# Designing a nanobody against an Oscillospiraceae ACT domain protein

A phenylalanine near the start of the chain stands out on one β-strand of the target, an ACT domain-containing protein from an Oscillospiraceae bacterium. A script mutated a nanobody against this protein, applying each mutation to the running best. All structures and outcomes here reflect how a model saw the interface, and none was measured in a lab.

Target sequence: MFVKQVSVFLENKAGKLGNITGILRKEKIDIRAFSIADTTEFGILRLIVKEPERAVDVLRNADMTAQLNEVLVAVMPDKIGSFDEVVRPICEAGIDIKYLYSFIGEKEATGRIAICADDMKKAYAVLKEHGCEISEQEDI

Starting nanobody: QVQLVETGGGLVQPGGSLRLSCTASGFTFSNYFMTWYRQAPGKQRELVAVIFEDGSVTNYTDSVRGRFTISRDNTKNMVYLQMNSLKPEDTAVYYCNVELSDSWGQGTQVTVSS

Predicted structure:
Amino acid sequence: MFVKQVSVFLENKAGKLGNITGILRKEKIDIRAFSIADTTEFGILRLIVKEPERAVDVLRNADMTAQLNEVLVAVMPDKIGSFDEVVRPICEAGIDIKYLYSFIGEKEATGRIAICADDMKKAYAVLKEHGCEISEQEDI
Amino acid sequence: QVQLVETGGGLVQPGGSLRLSCTASGFTFSNYFMTWYRQAPGKQRELVAVIFEDGSVTNYTDSVRGRFTISRDNTKNMVYLQMNSLKPEDTAVYYCNVELSDSWGQGTQVTVSS
């Protein structure tokens, strides 16, 4: 089962990012995880929030280009090797990881990462067979 | 490996129309946003349009907004650029690209001239 990620197109990254965070703060939308990927001409801000549909609506009403995508959210216990235990089964199954990023402000005992892979259903099955805990949207 | 093949360019008079096509392979096409760029002689390559994964979200550079339309067909692994009301300043080699990759095709030449 997948979590919805908000993806936002950034033309003028410095000005747009500040606008986006301000809008989300005013709307009381807490950012659970984020990542930014960029080129010289534009960037993509990726966000995990509790209310992804509302976040997209708010951003679109502010003339931002935004959409929803699906990602896996894997739980990593806070111990050495937990990241490898999540990533390695996916890689050994021959699945390309498109990107991944960590959650912020997690409790000390656990962490979570968002994963986008080339074959999401197969990646989910591989992680479940490996005993990895996968978060649902309501766990965000 | 990522392969991108652009077609549909040609010579057209001002005010005319062209439809560019991009055939993509070597990756799961429906998982990636796609872009069109153009490069005029002696100029830097510039972004023209972007289309997100499911085709419902698009954006354009200001100089083409209202005249160009980007679209995609995820069943055929194709991206299109419908270019209407063409102007001489639209003359360039047009390239498609996948997200933030450094993989480029040969491009397709568009020439707008009387």

Numbering is sequential along each chain and follows no antibody scheme. The starting nanobody could not be placed on the target with confidence.

## 1. Val50 to Met

Mutating Val50 to Met in the binder's CDR2 came out ahead in the prediction and gave a new running best. The complex now had a credible pose, with Met50 against the target's Phe9. Methionine's longer, flexible side chain probably reached a ring that valine could not.

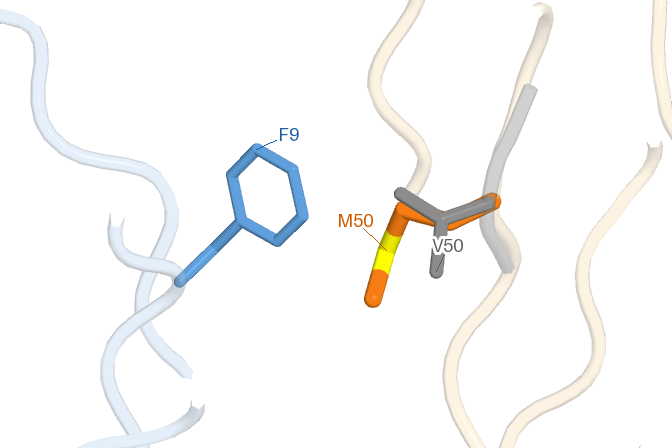
Val50 to Met beside the target's Phe9, with the old side chain in gray, the new one in orange and target residues in blue. Throughout, dashed lines are the polar contacts of just the one model drawn; the description keeps to bonds found in a majority of the models.

## 2. Leu100 to Ile

Leu100 to Ile, in CDR3, was predicted to diminish binding sharply and was dropped. Leucine had rested on the target's Ala37, Asp38, Thr39 and Phe42, whereas the variant had no reliable pose. Isoleucine branches closer to the backbone, which may have spoiled the fit.

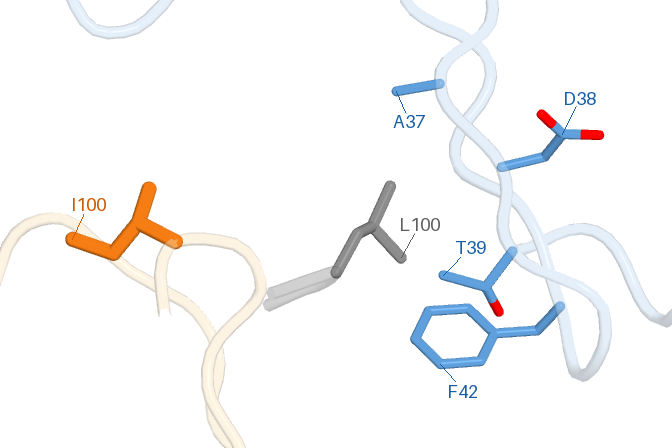
Leu100 to Ile, with the variant overlaid on the earlier pose, near the target's Ala37, Asp38, Thr39 and Phe42.

## 3. Phe52 to Leu

With Phe52 mutated to Leu in CDR2, computed binding went down steeply, so Phe stayed. The ring had lain against the target's Ala66 and Gln67, and without it the pose became uncertain. Greasiness alone was apparently not enough.

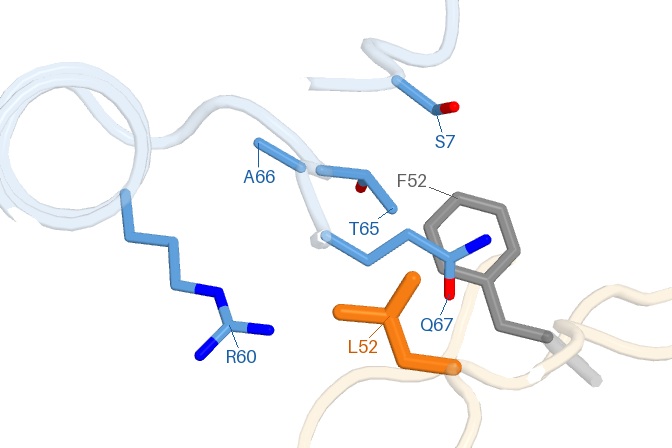
Phe52 to Leu near the target's Ser7, Arg60, Thr65, Ala66 and Gln67.

## 4. Glu53 to Leu

Glu53 to Leu, also in CDR2, underperformed in silico and was discarded. Glutamate had formed a hydrogen bond with the target's Asn69 and a salt bridge with its Lys98. A leucine side chain can make neither, which may explain why no dependable pose remained.

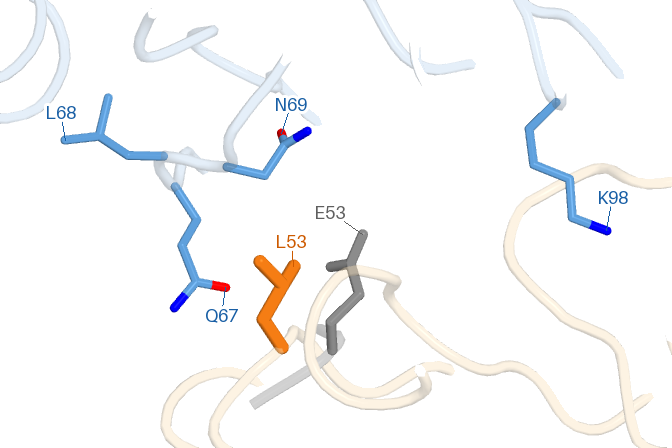
Glu53 to Leu near the target's Gln67, Leu68, Asn69 and Lys98.

## 5. Glu53 to Trp

Glu53 to Trp came out far behind in the prediction, leaving the running best unchanged. Again the model could not settle on a pose. Like leucine, tryptophan removed the charge that had paired with the target's Lys98, and its bulk may have added a clash.

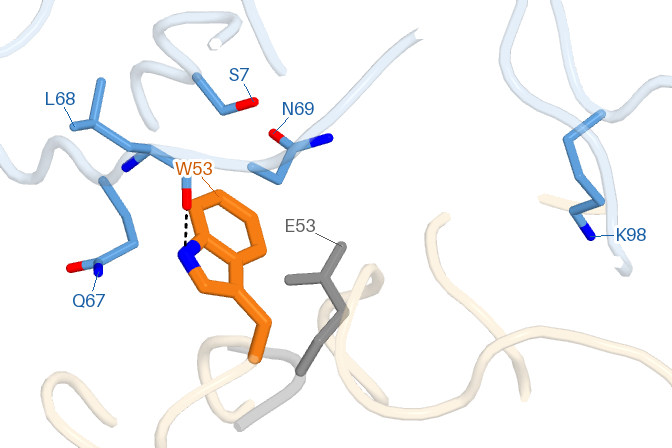
Glu53 to Trp near the target's Ser7, Gln67, Leu68, Asn69 and Lys98.

## 6. Val57 to Ala

The CDR2 mutation Val57 to Ala was predicted to stabilize the complex and was carried forward. Valine had leaned on the target's Thr65, while alanine only grazed Arg60, Thr65 and Ala66. However, the binder's Thr58 gained a backbone hydrogen bond to Thr65, and its Phe52 reached the target's Phe9. Trimming the side chain probably let CDR2 settle closer.

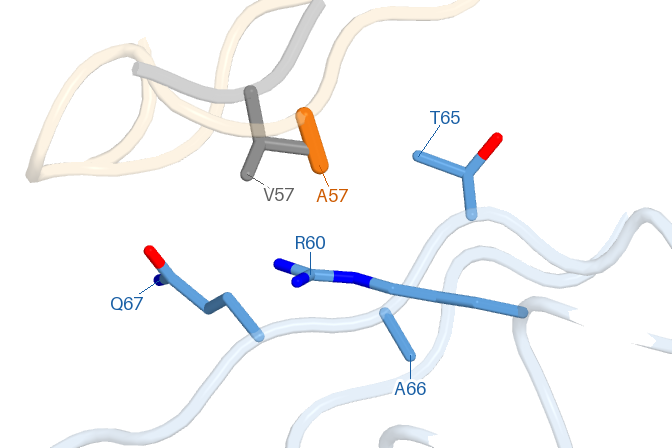
Val57 to Ala near the target's Arg60, Thr65, Ala66 and Gln67.

## 7. Tyr32 to Asn

Tyr32 to Asn, in CDR1, outperformed the running best in silico and replaced it. Tyrosine had packed against the target's Lys98, and asparagine hydrogen-bonded to it instead, a natural pairing for an amide and a lysine. The binder's Leu47 also met the target's Glu41, and its Asp54 gained a backbone hydrogen bond to Gln67, suggesting a wider adjustment of the fit.

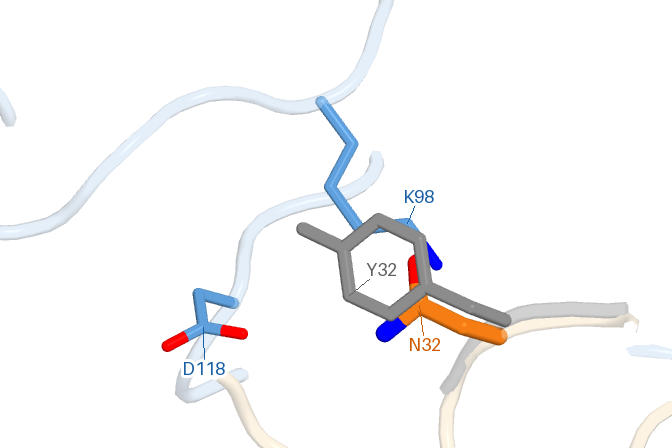
Tyr32 to Asn near the target's Lys98 and Asp118.

## 8. Phe52 to Leu

Tried again on the updated binder, Phe52 to Leu was predicted to destabilize the complex severely and was rejected. By now the ring nestled among the target's Ser7, Val8, Phe9, Ile44, Thr65, Ala66 and Gln67. Leucine gave no trustworthy pose, probably because it could not fill that space.

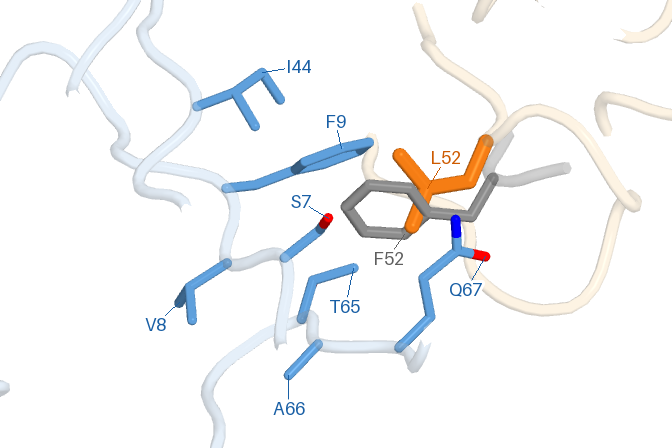
Phe52 to Leu among the target's Ser7, Val8, Phe9, Ile44, Thr65, Ala66 and Gln67.

## 9. Phe52 to Tyr

Computed binding went down a long way with Phe52 to Tyr, which was not kept. Tyrosine hydrogen-bonded to the backbone of the target's Ser7 but retained only Ala66 and Gln67 as packing partners. The binder's Glu53 lost its hold on Gln67, and its Leu47 left the target's Glu41. The added hydroxyl seems to have displaced the ring, costing more than the new bond returned.

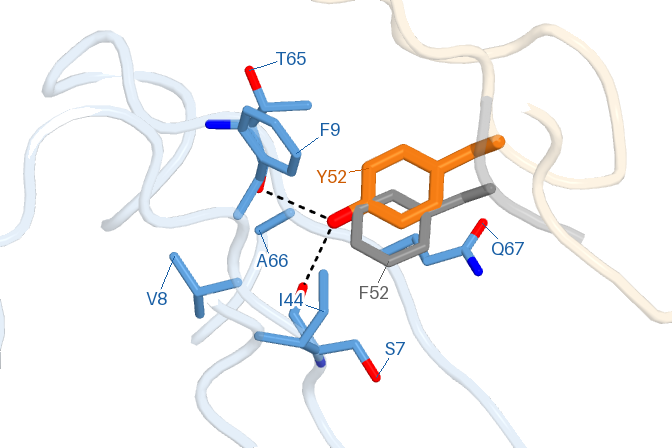
Phe52 to Tyr among the target's Ser7, Val8, Phe9, Ile44, Thr65, Ala66 and Gln67.

## 10. Thr28 to Glu

Thr28 to Glu, in CDR1, came out about level in the prediction, and Thr was retained. Threonine had hydrogen-bonded to the backbone of the target's Asp118, which glutamate merely brushed. That bond evidently contributed little.

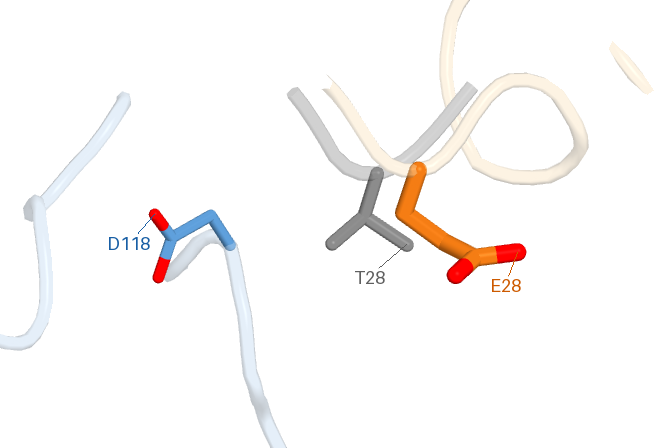
Thr28 to Glu beside the target's Asp118.

## 11. Phe52 to Ser

Phe52 to Ser underperformed badly in silico and was set aside. Of the ring's partners on the target, serine kept only Gln67. The binder's Phe33 traded the target's Phe42 for Gln67, while backbone hydrogen bonds from the binder's Asn31 to Lys98 and from its Asp54 to Gln67 disappeared. Removing the ring appears to have shifted the whole nanobody.

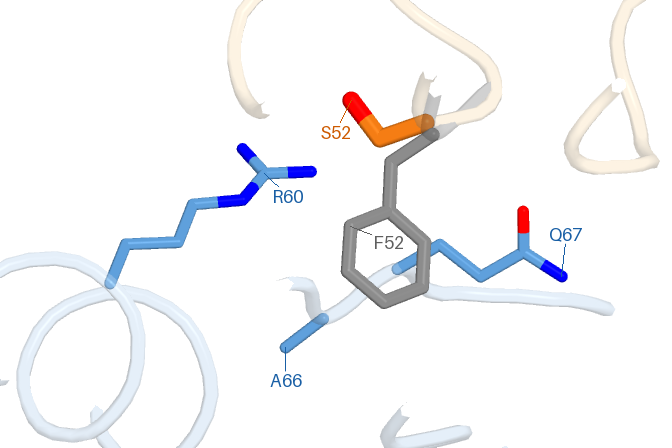
Phe52 to Ser, with the old binder overlaid on the new pose, near the target's Arg60, Ala66 and Gln67.

## 12. Met50 to Tyr

Met50 to Tyr was predicted to diminish binding greatly, so Met remained. Tyrosine still touched the target's Phe9 and added Thr65, but its neighbors paid for this. The binder's Phe52 lost Ile44, Thr58 lost its backbone bond to Thr65, and Asn59 came off Phe9. The rigid ring probably wedged the surfaces apart where methionine could bend.

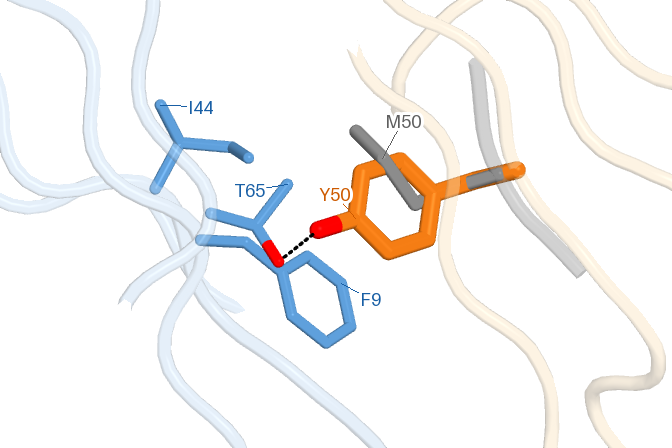
Met50 to Tyr near the target's Phe9, Ile44 and Thr65.

## 13. Glu99 to Asp

Computed binding held roughly steady with Glu99 to Asp in CDR3, and the running best stood. Glutamate had formed salt bridges with the target's Arg46 and Lys98, while the shorter aspartate reached only Lys98. The binder's Thr35 also lost contact with the target's Phe42. Keeping the charge near Lys98 may have been sufficient.

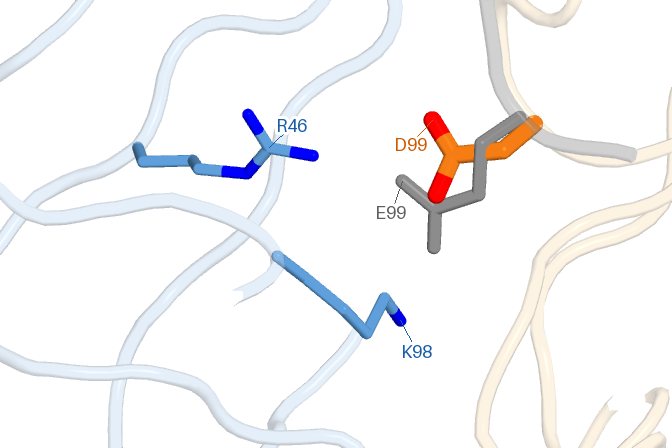
Glu99 to Asp near the target's Arg46 and Lys98.

## 14. Phe52 to Ile

Phe52 to Ile came out far behind in the prediction and was abandoned. The ring's packing across the target's strands gave way to an uncertain pose. Like leucine, isoleucine presumably lacked the size and flat shape this spot required.

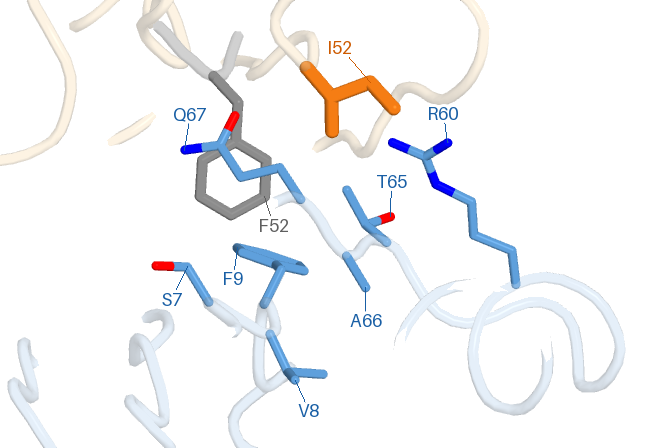
Phe52 to Ile near the target's Ser7, Val8, Phe9, Arg60, Thr65, Ala66 and Gln67.

## 15. Thr28 to Asn

Thr28 to Asn performed about the same in silico and was not adopted. The hydrogen bond to the backbone of the target's Asp118 dwindled to a glancing contact. As with glutamate, the position seemed tolerant.

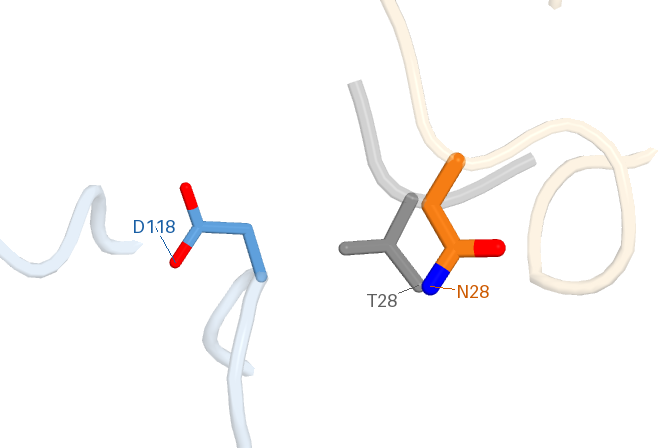
Thr28 to Asn beside the target's Asp118.

## 16. Ser56 to Val

Ser56 to Val, in CDR2, was predicted to boost binding and became the running best. Serine had skimmed the target's Arg60 and Gln67, and valine made no lasting contact, so its own contacts did not explain the gain. The binder's Asp54 acquired a salt bridge with Arg60, perhaps because valine altered the loop's shape.

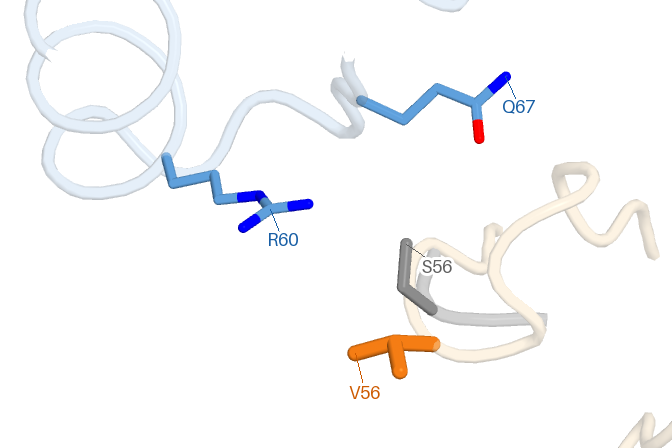
Ser56 to Val near the target's Arg60 and Gln67.

## The best design

The best design combined Val50 to Met, Val57 to Ala, Tyr32 to Asn and Ser56 to Val. It came out far ahead of the start in the prediction, with a confidently modelled interface.

Final nanobody: QVQLVETGGGLVQPGGSLRLSCTASGFTFSNNFMTWYRQAPGKQRELVAMIFEDGVATNYTDSVRGRFTISRDNTKNMVYLQMNSLKPEDTAVYYCNVELSDSWGQGTQVTVSS

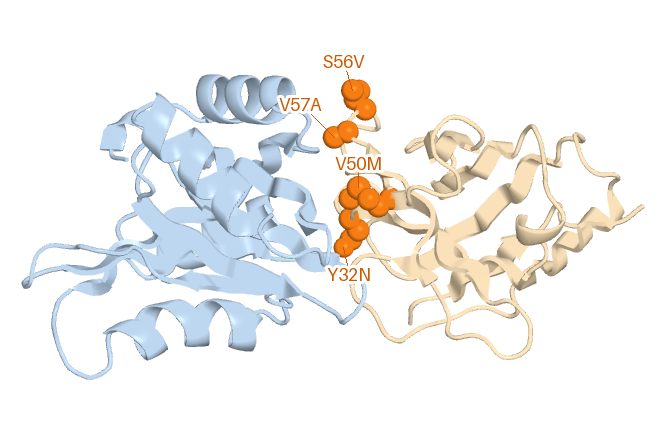
The final complex, with the target in pale blue, the binder in pale orange and the side chains that differ from the start as orange spheres.

## What the predictions favor

The predictions favor a shape-matched hydrophobic center. The binder's Phe52 sat against the target's Phe9, Ile44 and nearby strand residues, and Leu, Ile, Tyr and Ser all did far worse there. Flexible Met50 suited the target's Phe9, while Leu100 suited the patch from Ala37 to Phe42. The binder's Phe33, Thr35 and Leu47 also covered Phe42, though they were never varied.

Around this center, the predictions favor polar and acidic side chains. The target's Lys98 paired with the binder's Asn32 and an acid at position 99, either Glu or Asp. Its Arg60 and Lys13 paired with the binder's Asp54 and Asp62. The binder's Glu53, which finally engaged Gln67, is best kept over a hydrophobic replacement.

In CDR2, the predictions prefer a small Ala57 and Val56, both of which seemed to help neighboring residues engage. Position 28 tolerated both polar substitutions tried. The changes to avoid are replacing Phe52, putting a bulky ring at position 50, and assuming that Ile can stand in for Leu100.